# A nanobody against a SUKH-4 family immunity protein

The target is a SUKH-4 family immunity protein from *Streptomyces niveus*, possibly a single domain of it.

Target sequence: MLADLFALGNRHCPEESRAWHVLGYLPAALVVLDPSSGAVYIFQESARDYQLAHRDVAALVHCLAEFRKLEDAYNAPEPDVEGLVDTFRAAVSACDPTPLTDPDSEWNRMLEEVREEMW

Starting nanobody (both chains are numbered sequentially): QVQLVESGGGVVQPGRSLRLSCAASGSSYGFFAKGWYRQAPGKQRELVASIILIIGIKNYADSVKGRFTISRDNSKNTMYLQMNSLKPEDTAVYYCYAEYLIEIFGTPFSSKNYWGQGTQVTVSS

The predicted pose of the binder on its target:
Amino acid sequence: MLADLFALGNRHCPEESRAWHVLGYLPAALVVLDPSSGAVYIFQESARDYQLAHRDVAALVHCLAEFRKLEDAYNAPEPDVEGLVDTFRAAVSACDPTPLTDPDSEWNRMLEEVREEMW
Amino acid sequence: QVQLVESGGGVVQPGRSLRLSCAASGSSYGFFAKGWYRQAPGKQRELVASIILIIGIKNYADSVKGRFTISRDNSKNTMYLQMNSLKPEDTAVYYCYAEYLIEIFGTPFSSKNYWGQGTQVTVSS
């Protein structure tokens, strides 16, 4: 239960999300599943609210697979960083644009760190 | 490239306090956990204190509980270790660390650890 995890950290858990399932972590976010809708949400660090991140788990897994390709290519000599980000955005949006629609989304924030080479 | 820089080390007498700082170049909002390790001469590097950032859970080594406090300011760019009631046994190089983690269904998709260069703390009379 999401509420149990939040209680351990003395963090407020929104009522509608209390029984959501913890799927795991992004670098600054908790990834959760609403089992009734199948939608994947995230809670950003210190945020009181959640955001819709992926339509479903399959879309999440696809996004992660595309990110691993980006990460592998980034670690190669002399990476084409802008090209890698553009390729990732195109591939993810073709499957599920949800994680990239809001410019302040966690995935857009992560991509900005990649572009700035702070990652 | 994330770089971590420690400051605040020094030489102090037993019973005194020091406050260590860890500044990150880049965004600290991209980390799963941050914390402090220390390494005394001839010993293994050991965890001193950590915080899991998304949920705020803090952990301390038994040897420092009640004396050391890990904290961060609201900017997320600086983490602190307040060290009170220092003992000669606390003498070590203190390293800031940060953990980058992407993990779903217990499967790590990406994991990186970042370390600072270390700051010397010496407690002697």
């Amino acid at each position: 239960m999401l509420a149990d995890l939040f209680a351990l950290g003395n963090r407020h858990c929104p009522e509608e999300s209390r029984a959501w399932h913890v799927l795991g972590y992004l670098p600054a976010a908790l990834v959760v599943l609403d089992p009734s809708s199948g939608a994947v949400y995230i809670f950003q660090e210190s945020a009181r609210d959640y955001q819709l991140a992926h339509r479903d788990v399959a879309a999440l897994v696809h996004c992660l697979a595309e990110f691993r390709k980006l990460e592998d290519a980034y670690n190669a000599p002399e990476p084409d960083v802008e090209g890698l980000v553009d390729t990732f955005r195109a591939a993810v949006s073709a499957c599920d644009p949800t994680p990239l629609t809001d410019p302040d989304s966690e995935w857009n924030r992560m991509l900005e760190e990649v572009r700035e080479e702070m990652w | 490239q994330v770089q971590l820089v420690e400051s605040g080390g020094g030489v102090v007498q037993p019973g005194r306090s020091l406050r260590l700082s860890c500044a990150a170049s880049g965004s600290s909002y991209g980390f799963f956990a941050k914390g402090w390790y220390r390494q005394a001469p001839g010993k293994q590097r050991e965890l001193v204190a950590s915080i899991i950032l998304i949920i705020g859970i803090k952990n301390y080594a038994d040897s420092v509980k009640g004396r050391f406090t890990i904290s961060r300011d609201n900017s997320k760019n600086t983490m602190y270790l307040q060290m009170n009631s220092l003992k000669p046994e606390d003498t070590a190089v203190y390293y800031c660390y940060a953990e980058y983690l992407i993990e779903i269904f217990g499967t790590p998709f990406s994991s990186k650890n970042y370390w600072g260069q270390g700051t010397q703390v010496t407690v002697s009379s």

All structures and binding changes here are computed, not measured, and come from how a structure prediction model scores each variant's interface.

## Step 1

Q: Binder S28 has no steady contact, and F31 makes a backbone hydrogen bond with target P27. What does S28L+F31Y do in CDR1?

A: The score is essentially unchanged, so the starting design remains the baseline. L28 finds no partner and Y31 only grazes target P27 and M118, suggesting that neither side chain matters much.

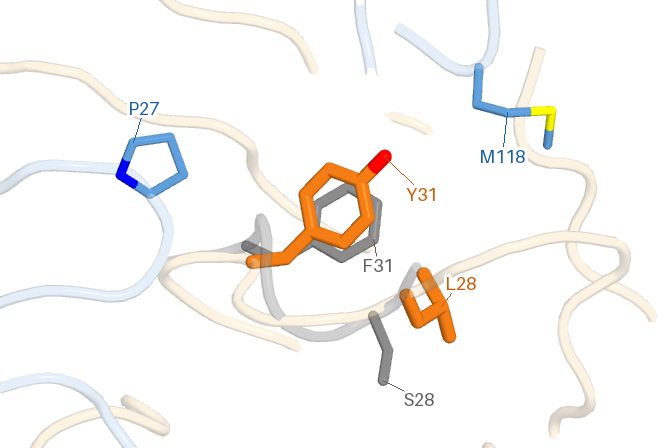
S28L+F31Y near target P27 and M118, with old side chains gray, new ones orange and target residues blue. These views use one predicted model apiece and draw its polar contacts as dashes; the description keeps to bonds found in a majority of the models.

## Step 2

Q: In CDR3, I102 rests against target L26, P27 and F67, while E103 pairs its backbone with target Y25. How does I102K+E103L fare?

A: It is expected to be a much weaker binder and is dropped. L103 keeps the backbone bond. K102 forms a salt bridge with target E71 but loses L26, and placing a charge in this hydrophobic patch is the likely cost.

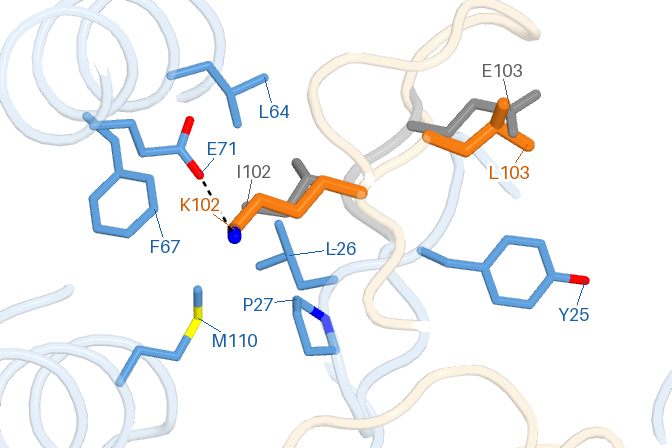
I102K+E103L with target Y25, L26, P27, F67 and E71.

## Step 3

Q: CDR2's I54 touches target Y25, A29, L30, Q44 and E45, and its backbone bonds to R11. What if it changes along with F31, the backbone partner of target P27, in F31Y+I54F?

A: Predicted binding holds level, and the baseline stays. Y31 skims target P27, while F54 lies against F6, R11, L30, F43 and Q44. The ring seems to trade one set of contacts for another.

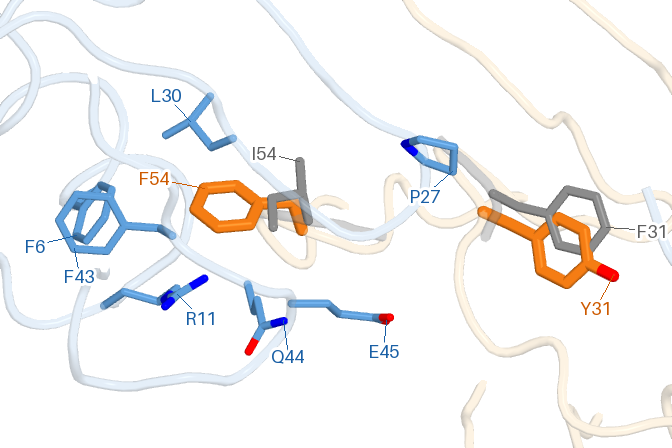
F31Y+I54F with target F6, R11, P27, L30, F43 and Q44.

## Step 4

Q: Binder I54 sits by target A29 and L30, and CDR3's Y100 contacts target P27 and hydrogen-bonds to W119. What comes of I54V+Y100R?

A: The pair is computed to be favorable and becomes the baseline. V54 keeps most of its neighbors and adds target A28. R100 lies on W119, bonds to the M118 backbone and forms a salt bridge with E113. Arginine may suit this acidic spot, though the mutations are not tested separately.

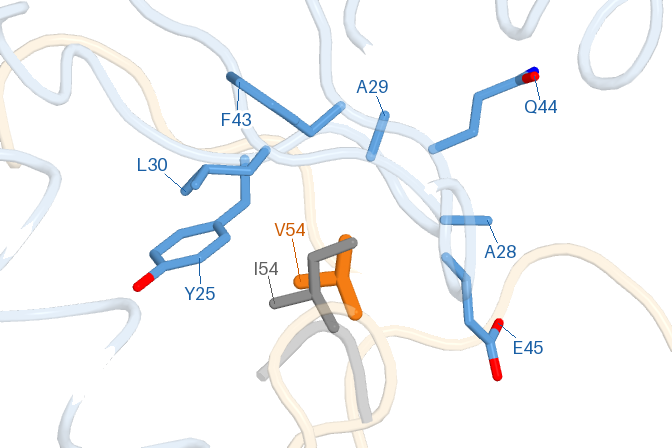
I54V with target Y25, A28, A29, L30 and E45.

## Step 5

Q: Binder G30 brushes target P27 and A28, and K112 in CDR3 lies on W119 and bonds to its backbone. Does G30S+K112N matter?

A: Hardly, by the score, and neither mutation is kept. S30 settles on target P27 while N112 loses contact, so the lysine's interactions appear dispensable.

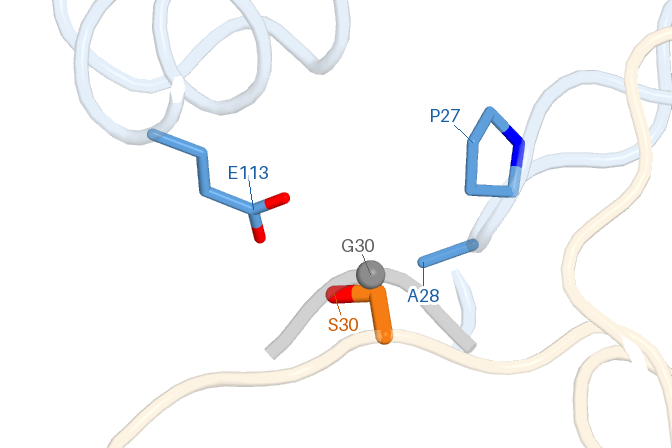
G30S with target P27, A28 and E113.

## Step 6

Q: CDR1's Y29 meets target A28, E106 and R109, and CDR2's I55 meets L5. What is the effect of Y29H+I55V?

A: It is computed to be neutral, leaving the baseline in place. H29 retains a hydrogen bond to target E106 and reaches E113, while V55 touches L5 and F6. The smaller residues apparently do much the same job.

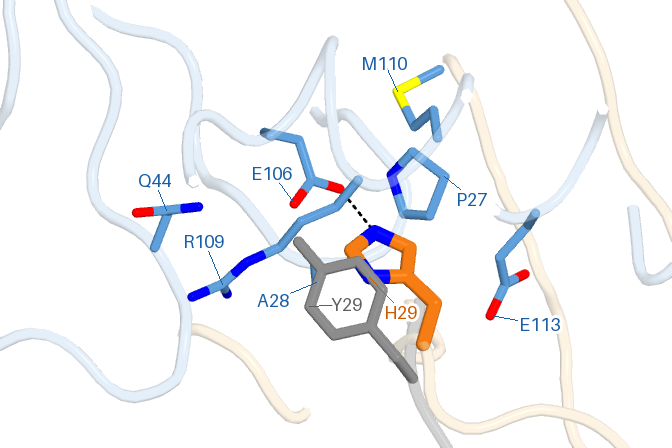
Y29H with target A28, E106, R109 and E113.

## Step 7

Q: Binder V54 nestles among target Y25, A28, A29 and L30, and S110 hydrogen-bonds to target E71. F31 and P108 only graze target P27 and R68, respectively. How does F31Y+V54E+P108F+S110T compare?

A: This variant is inferior by the score and is discarded. The pose shifts: Y31 meets target A28, F108 bonds through its backbone to R68, and T110 loses the E71 bond. E54 leaves the hydrophobic patch and sits near target E45, so charge repulsion may contribute.

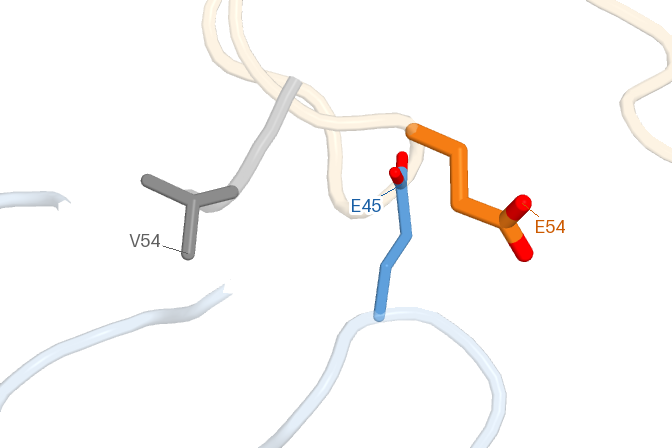
V54E beside target E45, with the old binder laid onto the new pose.

## Step 8

Q: CDR1's F32 leans on target Y25 and pairs backbones with P27, while CDR3's L101 skirts Y25, L26 and P27. What about F32T+L101F?

A: No real change in binding is predicted, and the baseline stands. T32 preserves both contacts and adds a hydrogen bond to the target P27 backbone, while F101 meets Y25. Position 32 seems not to need a ring.

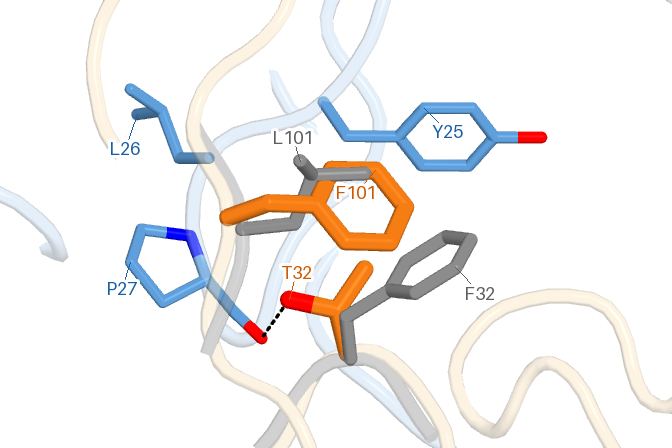
F32T+L101F with target Y25, L26 and P27.

## Step 9

Q: Binder V54 occupies the patch around target A29, and I102 contacts target L26, P27, F67, M110 and W119. Where does V54I+I102M land?

A: It ties with the baseline by the score and is not adopted. M102 keeps the same partners, as suits another hydrophobic residue. I54 holds target R11, A28 and A29, and its uneventful return hints that Y100R mattered more in step 4.

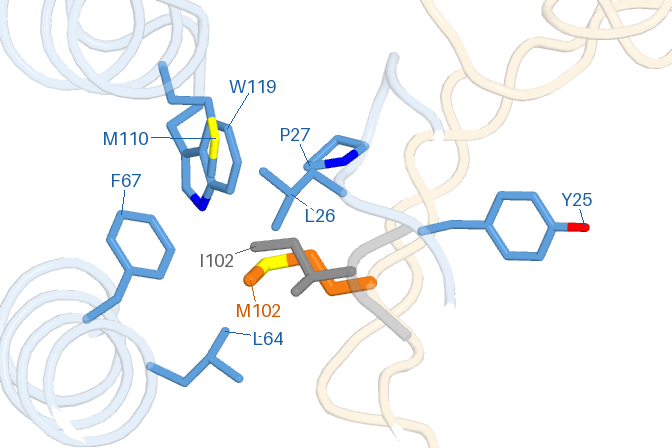
I102M with target L26, P27, F67, M110 and W119.

## Step 10

Q: In CDR2, L53 grazes target E45 and I57 touches L8. In CDR3, F105 covers target L23 and V57, and G106 brushes L23. What follows from L53P+I57L+F105R+G106V?

A: A weaker binder is expected, so the baseline is retained. P53 and L57 make only glancing contacts, and V106 makes no steady one. R105 keeps the backbone bond to target L23 but gives up the ring's hydrophobic packing, plausibly part of the loss.

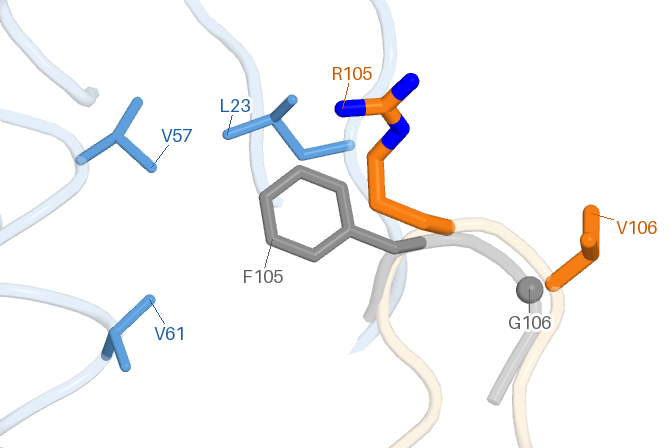
F105R+G106V with target L23, V57 and V61.

## Step 11

Q: Binder R100 engages target E113, M118 and W119, and K112 also holds W119. How does R100F+K112I score?

A: The combination is computed to be unfavorable and is set aside. F100 rests on target P27 and W119 without arginine's polar bonds, and I112 loses contact. Since K112N was tolerated, position 100 is the likelier cause, though isoleucine could carry its own cost.

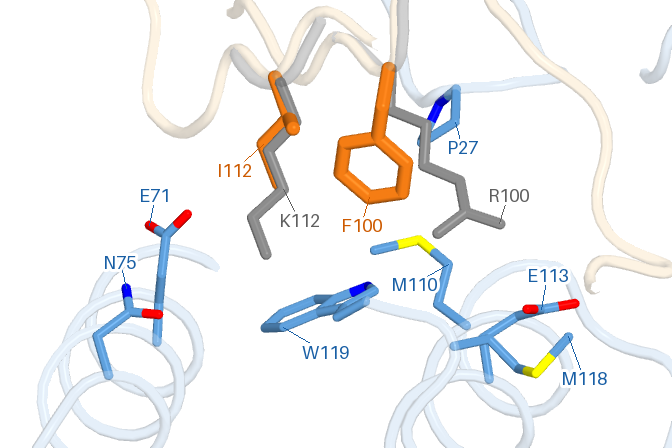
R100F+K112I with target P27, E113, M118 and W119.

## Step 12

Q: Binder F31 now just grazes target P27. CDR3's F109 lies on target L64, with a backbone bond to R68. What does F31L+F109L bring?

A: It is superior by the score and takes over as the baseline. L31 has no steady contact, and L109 keeps only target L64. Binder F32 moves from target Y25 and P27 to A28 and E45. These contacts do not readily explain the gain.

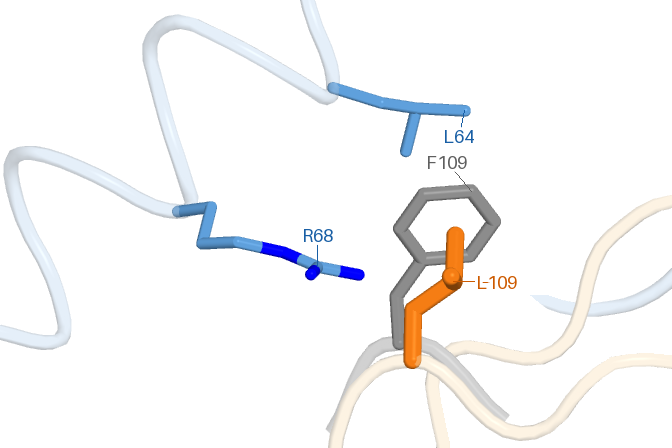
F109L with target L64 and R68.

## Step 13

Q: Binder L53 touches target E45, R100 contacts P27, M118 and W119, S110 bonds to E71, and K112 brushes W119. What happens with L53I+R100S+S110N+K112I?

A: The variant is far inferior by the score and goes no further. I53 and N110 keep their partners, and I112 has none. S100 scarcely reaches target P27, so leaving W119 uncovered may account for some of the drop.

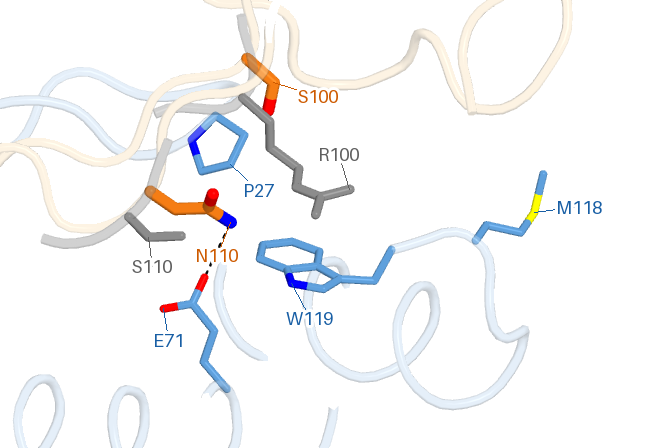
R100S+S110N with target P27, E71, M118 and W119.

## Step 14

Q: Binder L101 lightly touches target Y25, L26 and P27, and S110 hydrogen-bonds to E71. What is predicted for L101W+S110T?

A: The pair is computed to be strongly unfavorable, and the baseline remains. W101 grazes the same residues and T110 keeps the bond, so the contacts offer little explanation. The added bulk might disturb the shape of CDR3.

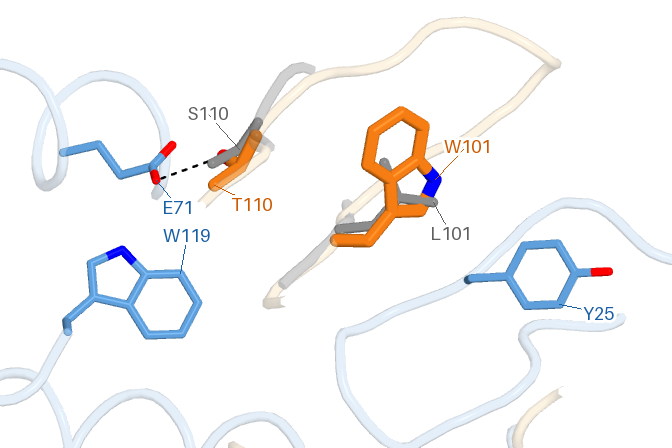
L101W+S110T with target Y25, E71 and W119.

## Step 15

Q: Binder G30 bonds through its backbone to target E113, F32 touches A28 and E45, and K34 has no steady partner. I55 meets target L5, F6 and L30. How does G30L+F32H+K34M+I55V do?

A: It is expected to be a stronger binder and becomes the baseline. Binder L30 lies against target R109, M110 and E113, and H32 regains Y25 and the P27 backbone bond. M34 stays out of contact, and V55 keeps the same neighbors. The added CDR1 packing may help, but no single mutation can be credited.

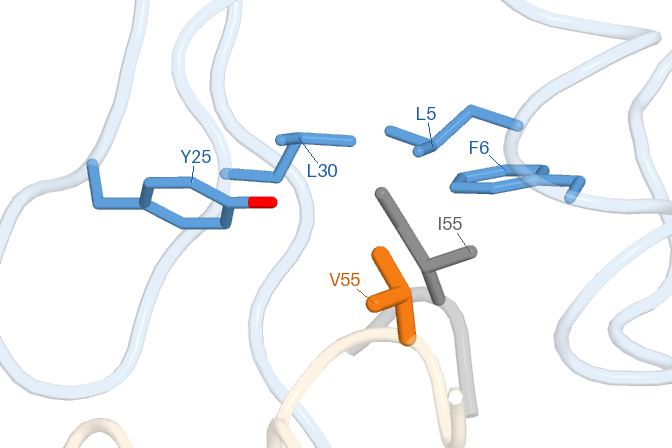
I55V with target L5, F6, Y25 and L30.

## Step 16

Q: Binder L53 skims target E45, and R100 now simply rests on P27 and W119. Does L53K+R100M change anything?

A: The score stays about level, and so the baseline is kept. K53 lies against target E45, and M100 covers P27 and W119. In this design, a long, flexible side chain at 100 may matter more than its charge.

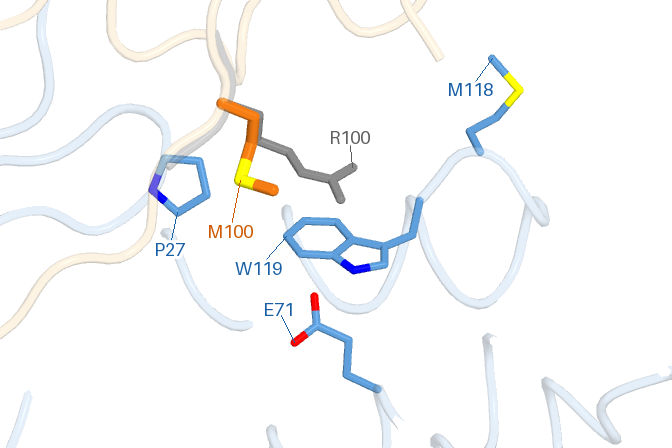
R100M with target P27, M118 and W119.

## Step 17

Q: CDR1's S27 touches target M118, and V54 sits among target Y25, A28, A29, L30, Q44 and E45. What is the result of S27P+V54D?

A: Weaker binding is expected, and both mutations are dropped. P27 of the binder still touches target M118. D54 bonds to the target A29 backbone but loses L30, Q44 and E45. As in step 7, an acid seems ill suited to this largely nonpolar site beside a glutamate.

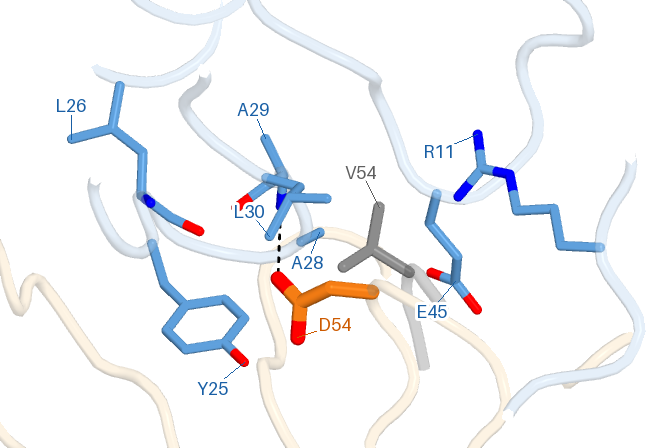
V54D with target R11, Y25, A28, A29, L30 and E45.

## Step 18

Q: Binder L30 lies on target R109, M110 and E113, and H32 contacts Y25 and P27. L101 grazes target Y25 through P27, and E103 pairs backbones with Y25. How does L30E+H32R+L101Y+E103T turn out?

A: By the score it is far inferior, so the baseline holds. R32, Y101 and T103 largely preserve the old contacts. E30 loses target R109 and M110 and sits near E106 and E113, where repulsion is a likely penalty.

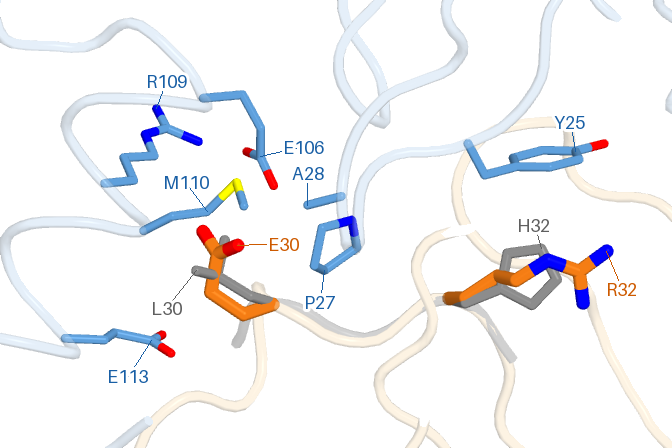
L30E+H32R with target Y25, P27, E106, R109, M110 and E113.

## The final design

The best design comes from step 15 and carries G30L+F31L+F32H+K34M+I54V+I55V+Y100R+F109L. It is expected to be a much stronger binder than the start, and its interface is predicted with confidence.

Final sequence: QVQLVESGGGVVQPGRSLRLSCAASGSSYLLHAMGWYRQAPGKQRELVASIILVVGIKNYADSVKGRFTISRDNSKNTMYLQMNSLKPEDTAVYYCYAERLIEIFGTPLSSKNYWGQGTQVTVSS

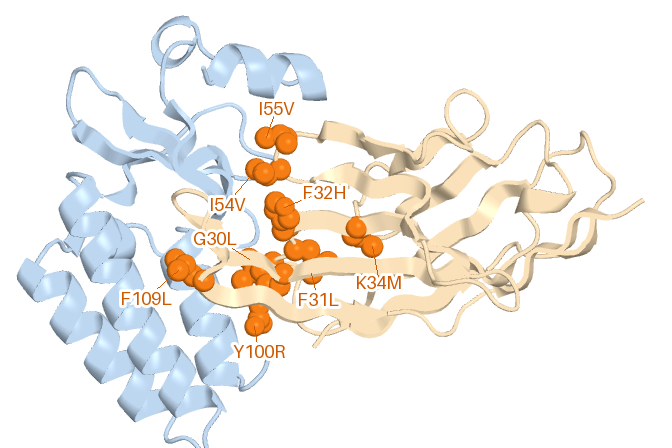
The final complex, with the target pale blue, the binder pale orange and side chains that differ from the start as orange spheres.

## What this target wants

The predictions favor a CDR3 that pairs its backbone, at 103 and 105, with the target strand at Y25 and L23. Around it they favor hydrophobic residues: isoleucine or methionine at 102 against target P27 and F67, I104 against V31 and L64, F105 against L23 and V57, and leucine at 109 against L64. Binder position 100 does best with a long side chain, arginine or methionine, over target W119, while S110 supplies a hydrogen bond to target E71.

In CDR2, the favored residues at 54, 55 and 57 are nonpolar, covering target L5, F6, L8, A29 and L30. Framework R72 and K76 offer positive charge to target E45. In CDR1, the best design places leucine at 30 against target M110 and pairs the backbone of 32 with target P27.

The predictions argue against acids at binder 30 and 54, positive charges at 102 and 105, and serine or phenylalanine at 100. Tryptophan or tyrosine at 101, replacements for S110, and isoleucine at 112 also appear only in lower-scoring variants. Each was tried alongside other mutations, so these cautions remain inferences.